# Tuning a nanobody against the acetyltransferase YpeA

The target, acetyltransferase YpeA from Moraxella cuniculi: MVVILDGKTACQWHDLLVHLAYLEQSALPDDAWQVGSIKTMLGQFGAAVAVVVAAKPIDGAMRGDCLQGEAATMWLQQSLADNQLSIVAYCLFQVVFETAEIHRIGTHPDYHRRGLATRLMTAVNQSVAAAGAERLLLEVRADNVAAIGLYQRQGFEPIDVREGYYRTDDGQSVDALIMQQRIHD

The starting binder, a 124-residue nanobody: QVQLQESGGGLVQAGGSLRLSCAASGRTFSDYSVGWFRQAPGKEREFVAAIVAKSGRTYDADSVKGRFAISRDNAKNTVYLQMNSLKPEDTAVYYCAAARYLRFFGSPDRYDYWGQGTQVTVSS

Modelled complex:
Amino acid sequence: MVVILDGKTACQWHDLLVHLAYLEQSALPDDAWQVGSIKTMLGQFGAAVAVVVAAKPIDGAMRGDCLQGEAATMWLQQSLADNQLSIVAYCLFQVVFETAEIHRIGTHPDYHRRGLATRLMTAVNQSVAAAGAERLLLEVRADNVAAIGLYQRQGFEPIDVREGYYRTDDGQSVDALIMQQRIHD
Amino acid sequence: QVQLQESGGGLVQAGGSLRLSCAASGRTFSDYSVGWFRQAPGKEREFVAAIVAKSGRTYDADSVKGRFAISRDNAKNTVYLQMNSLKPEDTAVYYCAAARYLRFFGSPDRYDYWGQGTQVTVSS
Repeated sequence: MVVILDGKTACQWHDLLVHLAYLEQSALPDDAWQVGSIKTMLGQFGAAVAVVVAAKPIDGAMRGDCLQGEAATMWLQQSLADNQLSIVAYCLFQVVFETAEIHRIGTHPDYHRRGLATRLMTAVNQSVAAAGAERLLLEVRADNVAAIGLYQRQGFEPIDVREGYYRTDDGQSVDALIMQQRIHD
Repeated sequence: QVQLQESGGGLVQAGGSLRLSCAASGRTFSDYSVGWFRQAPGKEREFVAAIVAKSGRTYDADSVKGRFAISRDNAKNTVYLQMNSLKPEDTAVYYCAAARYLRFFGSPDRYDYWGQGTQVTVSS
């Protein structure tokens, strides 16, 4: 199940921020964002987060593949407080007018190859389309062949390169690839 | 490559007005999102306002909403920041910045080209 939370709500929710930082460390240990960075991004105009929850909801179940709004938020708060579920994947994204951008996306290593990244990206695409976005952007290391392959299967195409944007530990540089998915209808 | 040059800074009394200009060379400015940022002494660079490439839609930071207005003159390849009802806390170096794509404009790291800055000083 995917739950989408608006950034203003999420950035004030300390326990959620701690869960997201844990996921960042688990999924992206060499480049993990900390609570402060996650909070700062989520506080920006048009920011949101999508999360995948792994546990069956307790009685009074929320239904559907993607949930959002106040009732979904309250359900997730109660379920996390009661230790009834785990957050196993996330996407930090933002919509500003006709443009949306994925800032971070990650899946807990124990949940790889279950289609969770695909489910996240589908839910995010639908959410940003409903908000009026005409394009969805992301930035990825040019040497991350697996992620690029996933994004291409989701309909992203490369549109530019930021040369030498990343630095490796041995002093080499790695380009940042800018990819775009157009959103219609 | 685009090169940016700010102008129009200076000393102004509180409650006054000032218009900053950001002129571009090398490329058509209308294909870029343009943001204004400011940095006061001892503080981090702060987002002020932005105008989105092509559509021309604008966004202002809450701290300046209703007082500042960003605009674009495509014929002059120039972006403006009209600053009204100036306060001493608006004192800063103001930078214009441009991004080649429809990038999100609240963060400095999304902008590829920067001007050298122009000083604005608001006396009490």

The site lay mostly on the target's strands, where acidic E101, E139 and D160 mixed with basic R135 and R162 and nonpolar V96, L137 and I159. Loops added Q44, F45, F97, E98 and E134. Numbering runs sequentially along each chain, not by an antibody scheme.

All structures and verdicts here were computed, and no affinity was measured. Each variant was built on and compared with the parent sequence, the best design up to that point.

## 1. V52->S/F104->A/G106->E

V52 sat in CDR2, and F104 and G106 in CDR3. Their contacts were unknown because the starting nanobody could not be placed reliably.

The calculation favored this variant, which became the parent sequence. S52 grazed target F97 and E98, A104 lay near target Q44, Q94, V96 and E101, and E106 brushed target Q44 and F45. Smaller side chains at 52 and 104 may have eased the approach, but such faint contacts explained little.

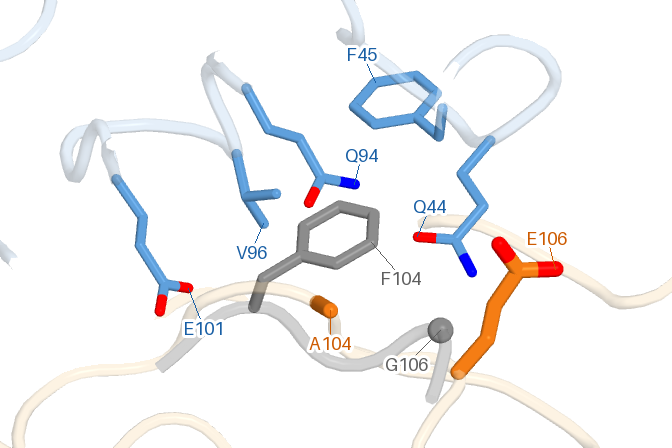
F104->A/G106->E near Q44, F45, Q94, V96 and E101, with old side chains gray, new ones orange and target residues blue. Here and below, any dashes link polar atoms that lie close in one sampled model; the text follows the consensus of the predictions, so the two can differ.

## 2. S52->Y/Y101->D/L102->I

S52 only skimmed the target. In CDR3, Y101 rested on target R135, L137 and I159, and L102 on target F97.

The variant underperformed in silico, had no dependable pose and was dropped. A short, charged aspartate probably covered that partly nonpolar patch poorly, though the other mutations may have contributed.

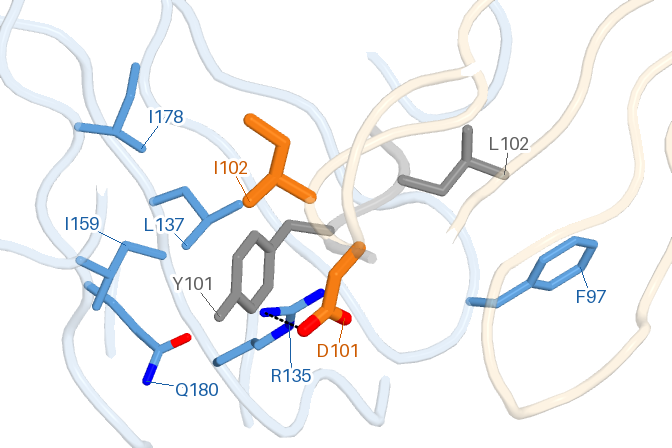
Y101->D/L102->I with target F97, R135, L137 and I159.

## 3. R57->H/R103->Y/D109->N

CDR2's R57 leaned on target F97. In CDR3, R103 formed salt bridges with target E101 and E139, despite the like charge of target R162 nearby. D109 hydrogen-bonded to target Y165 and, through backbone, to R162.

These mutations were predicted to impair binding severely and were discarded. The binder's position became uncertain. Tyrosine cannot replace arginine's charge between two glutamates, making position 103 a plausible cause.

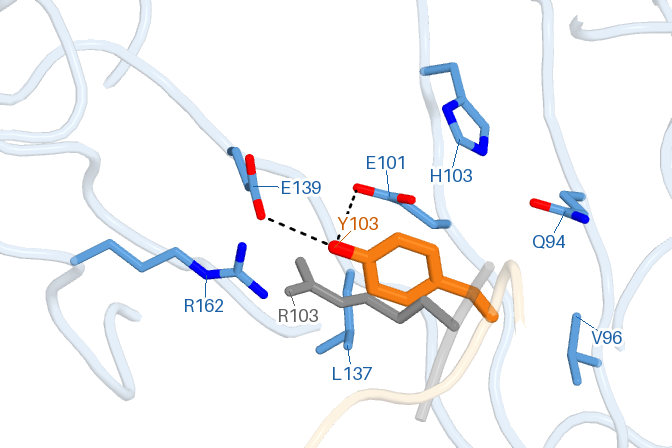
R103->Y among target E101, L137, E139 and R162.

## 4. D109->I

Here D109, with its bonds to target R162 and Y165, was changed alone.

The mutation was predicted to be harmless but brought no gain, so the parent sequence stayed. Isoleucine kept the backbone bond and lay against Y165, while binder S52 and S55 gained bonds to target E98. Nonpolar contact apparently could stand in for the carboxylate's hydrogen bond.

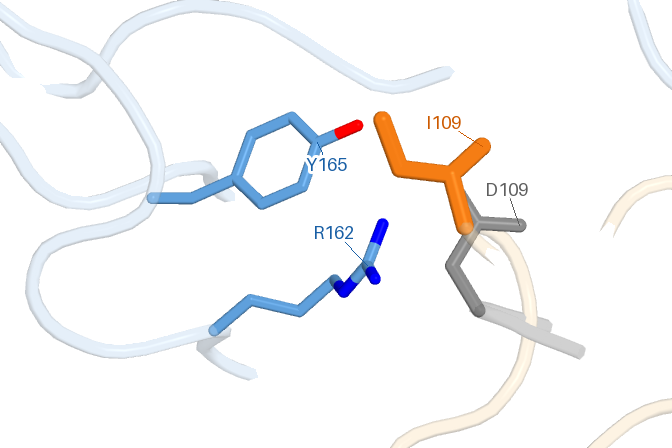
D109->I beside target R162 and Y165.

## 5. A53->L

A53, in CDR2, had no lasting contact with the target.

Leucine was strongly favored by the calculation and was carried forward. It made no lasting contact either, but binder S33 and A50 settled against target F97, and S52 hydrogen-bonded to target E98. D109 lost its bond to target Y165. The benefit was presumably indirect, with the larger side chain adjusting how CDR2 sat.

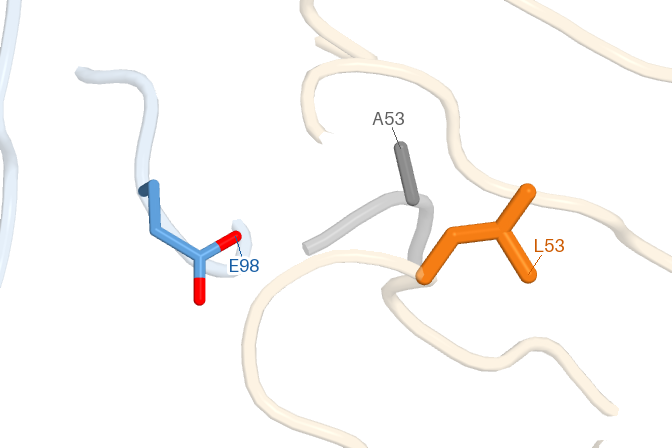
A53->L near target E98.

## 6. S52->T/R57->I

Both CDR2 residues touched target F97. S52 also hydrogen-bonded to target E98, while R57 formed a salt bridge with E98 and bonded to F97's backbone.

The pair was predicted to destabilize the complex greatly and was not kept. No reliable pose emerged. Threonine retains a hydroxyl, but its methyl may have crowded the loop, and isoleucine offers none of arginine's polar bonds.

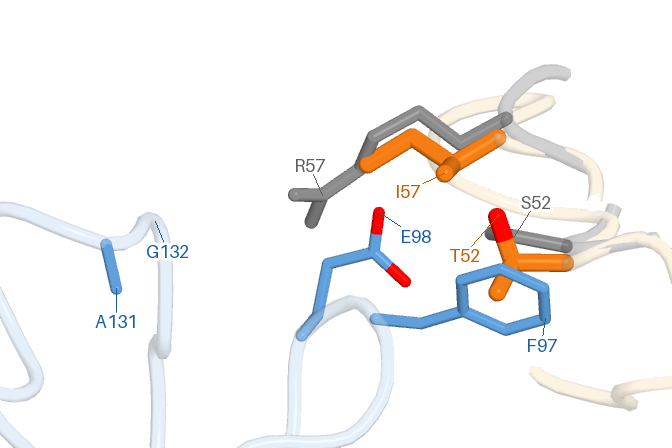
S52->T/R57->I laid onto the parent's pose, with target F97 and E98.

## 7. S33->M/K54->R/R103->G

CDR1's S33 touched target F97, and CDR2's K54 paired with target E134. R103 bridged target E101 and E139 and lay against L137.

This variant underperformed badly in silico and was set aside. The pose shifted, although M33 still met F97 and R54 still paired with E134. G103 made only a backbone bond to E101, so the missing arginine salt bridges were the likeliest cost.

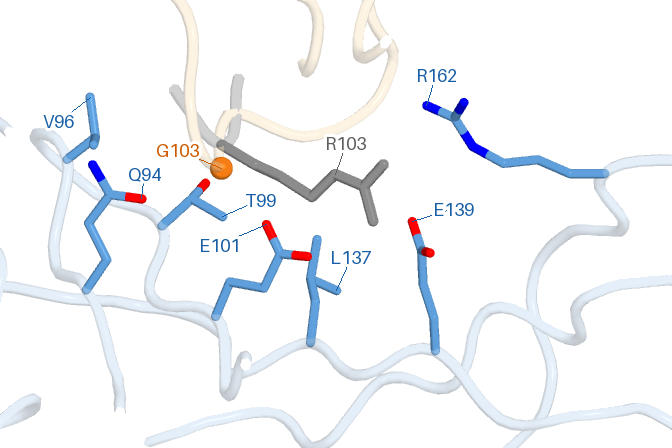
R103->G with target E101, L137, E139 and R162.

## 8. S52->K/L53->A/R103->L

S52 engaged target F97 and E98, L53 had no steady partner, and R103 held the target's E101 and E139.

The calculation heavily disfavored the combination, leaving the parent sequence in place. The nanobody could not be positioned with confidence. Undoing the helpful L53 and removing the charge at 103 could each have hurt, as could lysine's length at 52.

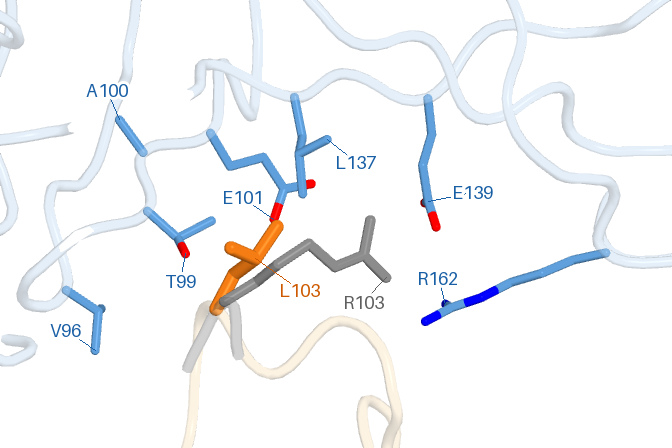
R103->L near target E101, L137 and E139.

## 9. S52->R/L102->P/R103->L

S52 and R103 had the same partners as before, and L102 covered target V96 and F97.

The set was predicted to be very harmful and was rejected. In a shifted pose, R52 formed a salt bridge with target E98, P102 moved to target T99, and L103 touched target E101 and L137. New salt bridges elsewhere did not compensate. Leucine's nonpolar contact seemed a poor substitute for charge at 103, and proline may have distorted CDR3.

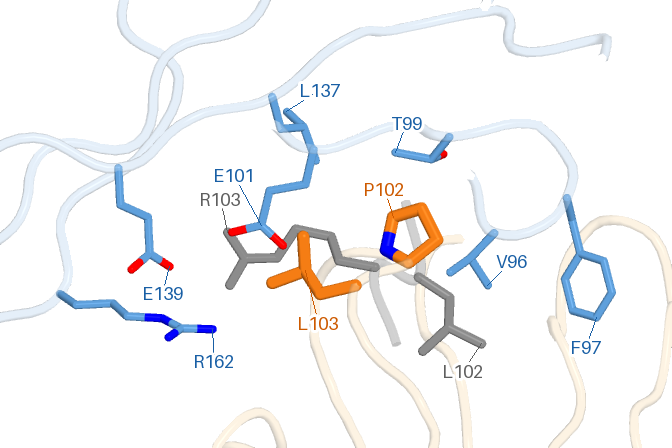
L102->P/R103->L with target V96, F97, T99, E101 and E139.

## 10. R57->K

R57 lay on target F97, bonded to its backbone and paired with target E98.

The calculation was indifferent, and arginine was retained. Lysine kept only the contact with F97, suggesting that a long side chain against the ring mattered more than arginine's polar bonds.

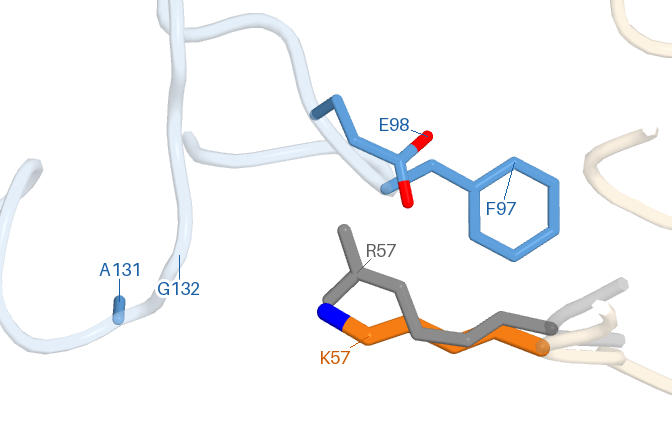
R57->K beside target F97 and E98.

## 11. T58->S

T58, in CDR2, made only glancing contact with target F97.

Predicted binding was essentially unchanged, and the mutation was not adopted. Serine brushed F97 similarly, while binder R57 lost its salt bridge to target E98, another sign that this bridge was dispensable.

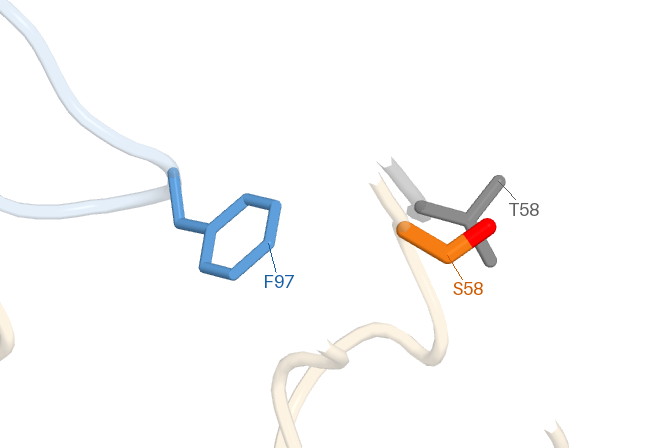
T58->S near target F97.

## 12. V34->T/F105->M

CDR1's V34 had no steady target contact. CDR3's F105 nestled against target F45, V96 and F97.

This variant outperformed in silico and became the parent sequence. T34 stayed out of contact, and M105 lay on target Q94 and V96. Binder S33, A50 and S52 left F97, but S55 gained a backbone bond to target E98, Y59 reached V96, and R100 paired with target D160. Flexible methionine may have allowed this reseating, although its effect was not separated from that of T34.

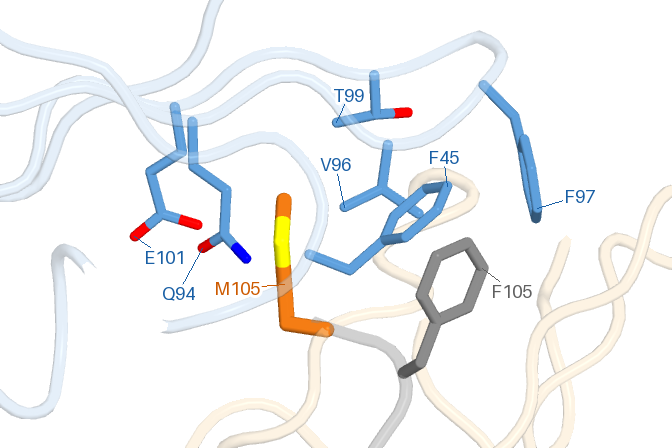
F105->M with target F45, Q94, V96 and F97.

## 13. Y101->E/E106->Y/R110->L

All three positions were in CDR3. Y101 lay on target I159 and D160, bonding to D160 and, through backbone, to target T99. E106 touched target Q44 and bonded to F45's backbone. R110 paired with the target's E101 and hydrogen-bonded to its H103.

A large loss of binding was predicted, with no trustworthy pose, and the variant was abandoned. A glutamate beside D160 and the loss of R110's positive charge both probably suited this acidic surface poorly.

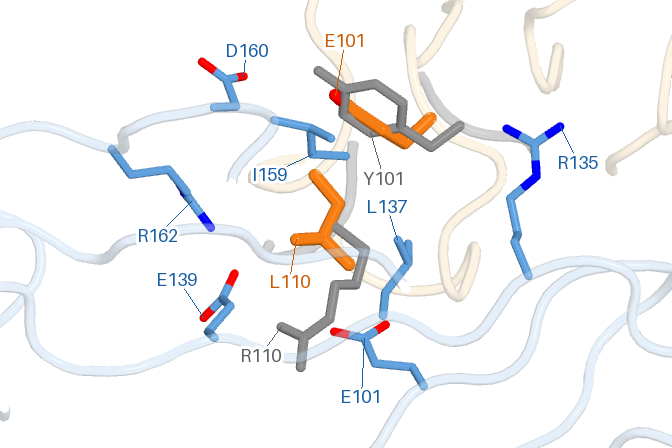
Y101->E/R110->L with target E101, E139, I159 and D160.

## 14. R57->K/T58->S/A99->V

R57 rested on target F97, T58 grazed it, and CDR3's A99 had no stable target partner.

The calculation disfavored the variant, so it was not kept. The new residues matched the old contacts, but binder Y59 lost target V96 and F97, and S55 lost its backbone bond to target E98. Binder A50 and S52 returned to F97, suggesting that CDR2 had slipped toward its earlier seating.

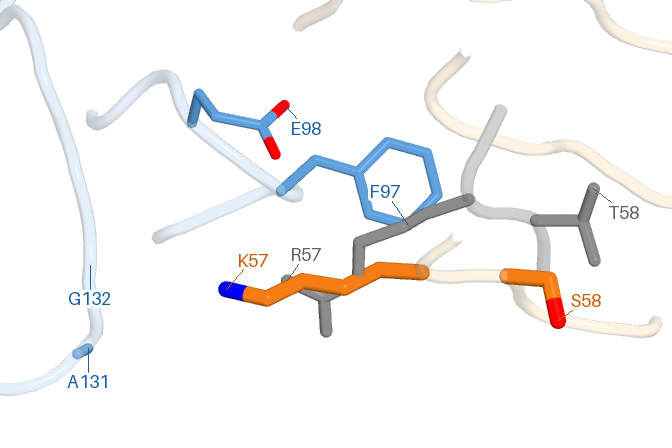
R57->K/T58->S near target F97 and E98.

## 15. R57->K

This mutation was now tested alone on the current parent sequence, where R57 simply leaned on target F97.

It was predicted to be neutral, and the parent sequence stood. Lysine preserved the contact, so it was unlikely to explain variant 14 by itself.

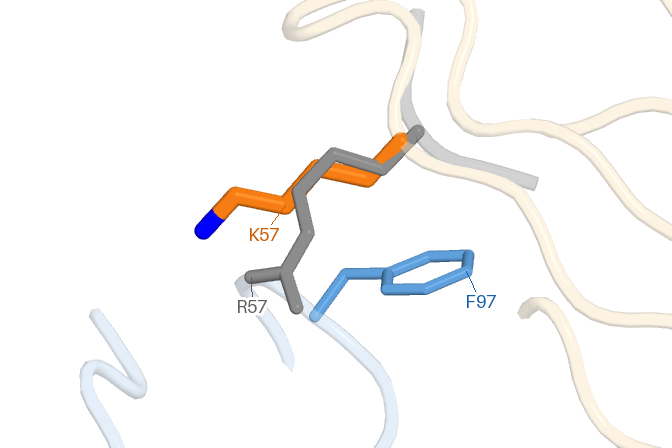
R57->K against target F97.

## 16. T58->S

T58, still at the edge of target F97, was also changed alone.

This time serine was predicted to impair binding, and threonine stayed. S58 still brushed F97, but binder Y59 and S55 lost the same contacts as in variant 14. Threonine's methyl may have supported the CDR2 seating that arose in variant 12, which would explain why it was dispensable earlier.

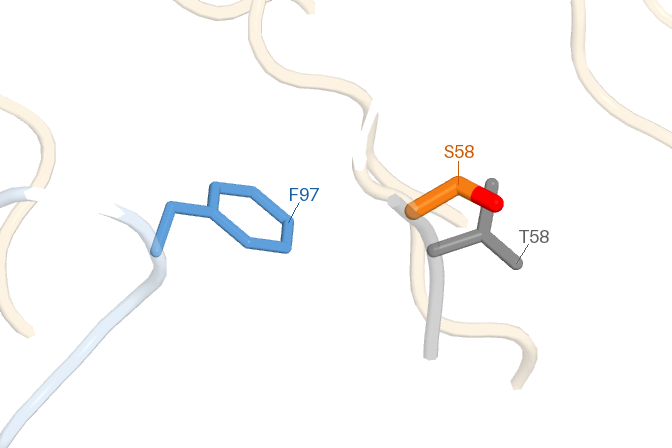
T58->S beside target F97.

## 17. S52->N/Y59->M/M105->V

S52 hydrogen-bonded to target E98. CDR2's Y59 spanned target F45, V96 and F97, and M105 touched target Q94 and V96.

The variant fell far below the parent sequence in silico and was discarded. N52 touched F97 but lost the E98 bond, M59 no longer reached V96, and V105 missed Q94. Binder K54's salt bridge to target E134 also disappeared. Thinner nonpolar coverage and fewer CDR2 bonds probably shared the blame.

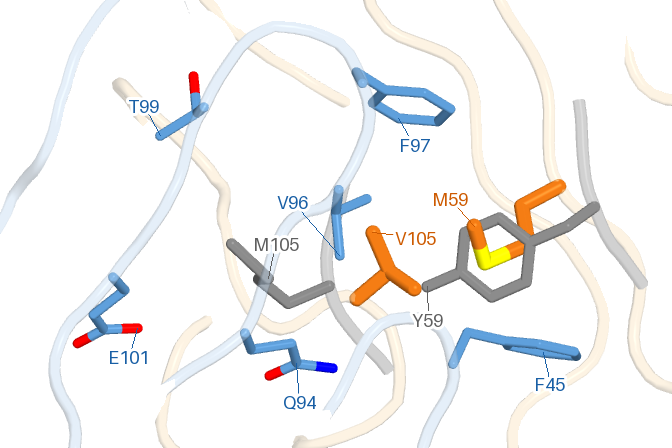
Y59->M/M105->V with target F45, Q94, V96 and F97.

## 18. D31->K/Y101->W/M105->V

CDR1's D31 formed a salt bridge with target R135. Y101 engaged target T99, I159 and D160, and M105 lay on target Q94 and V96.

These mutations were predicted to destabilize the complex and were not adopted. K31 lost the salt bridge, as expected from a charge reversal. W101 held I159 and D160 but lost the backbone bond to T99, and V105 reached only V96. Any of these losses could have contributed.

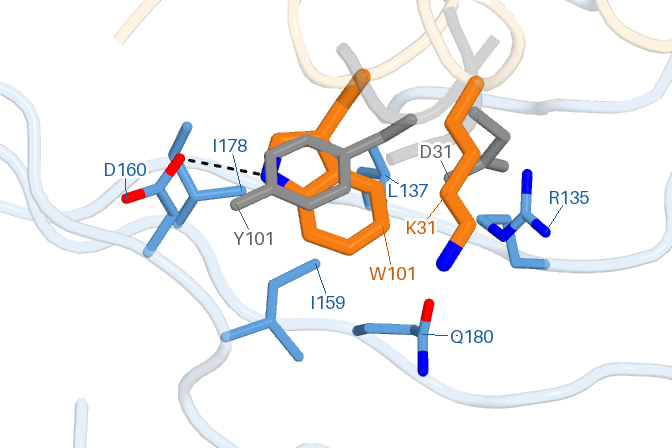
D31->K/Y101->W with target R135, I159 and D160.

## What this target wants from a binder

The best design overall was variant 12: QVQLQESGGGLVQAGGSLRLSCAASGRTFSDYSTGWFRQAPGKEREFVAAISLKSGRTYDADSVKGRFAISRDNAKNTVYLQMNSLKPEDTAVYYCAAARYLRAMESPDRYDYWGQGTQVTVSS

It carried V34->T/V52->S/A53->L/F104->A/F105->M/G106->E and far outperformed the start in silico, although its predicted interface was only moderately confident.

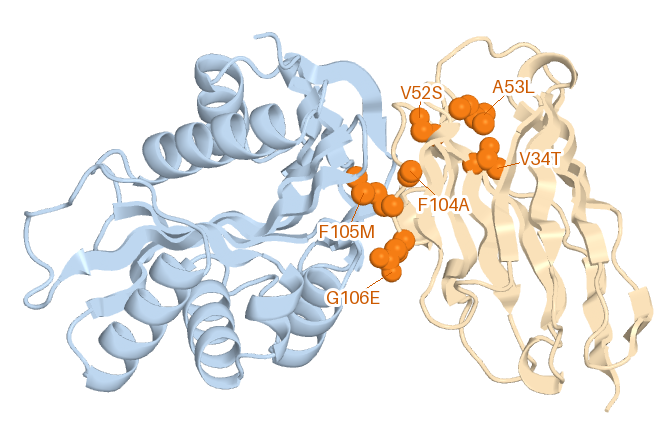
The final complex, with the target pale blue, the binder pale orange and side chains that differ from the start as orange spheres.

The predictions favored complementary charges: binder R103 facing target E101 and E139, R110 facing E101, R100 facing D160, K54 facing E134, and D31 facing R135. They also favored an aromatic Y101 over target I159 and D160, and binder Y59 and M105 covering the patch around target V96. Small hydroxyl side chains at binder 52 and 55 suited target E98, while E106 bonded to the backbone of target F45.

Binder L53 and T58 appeared to help indirectly. Position 57 accepted either long basic residue against target F97, and 109 tolerated isoleucine in an earlier parent sequence.

The calculations argued against removing the charge at 103, placing an acid at 101, enlarging S52 or shortening M105 to valine. Those mutations always came with others, so each warning remains an inference.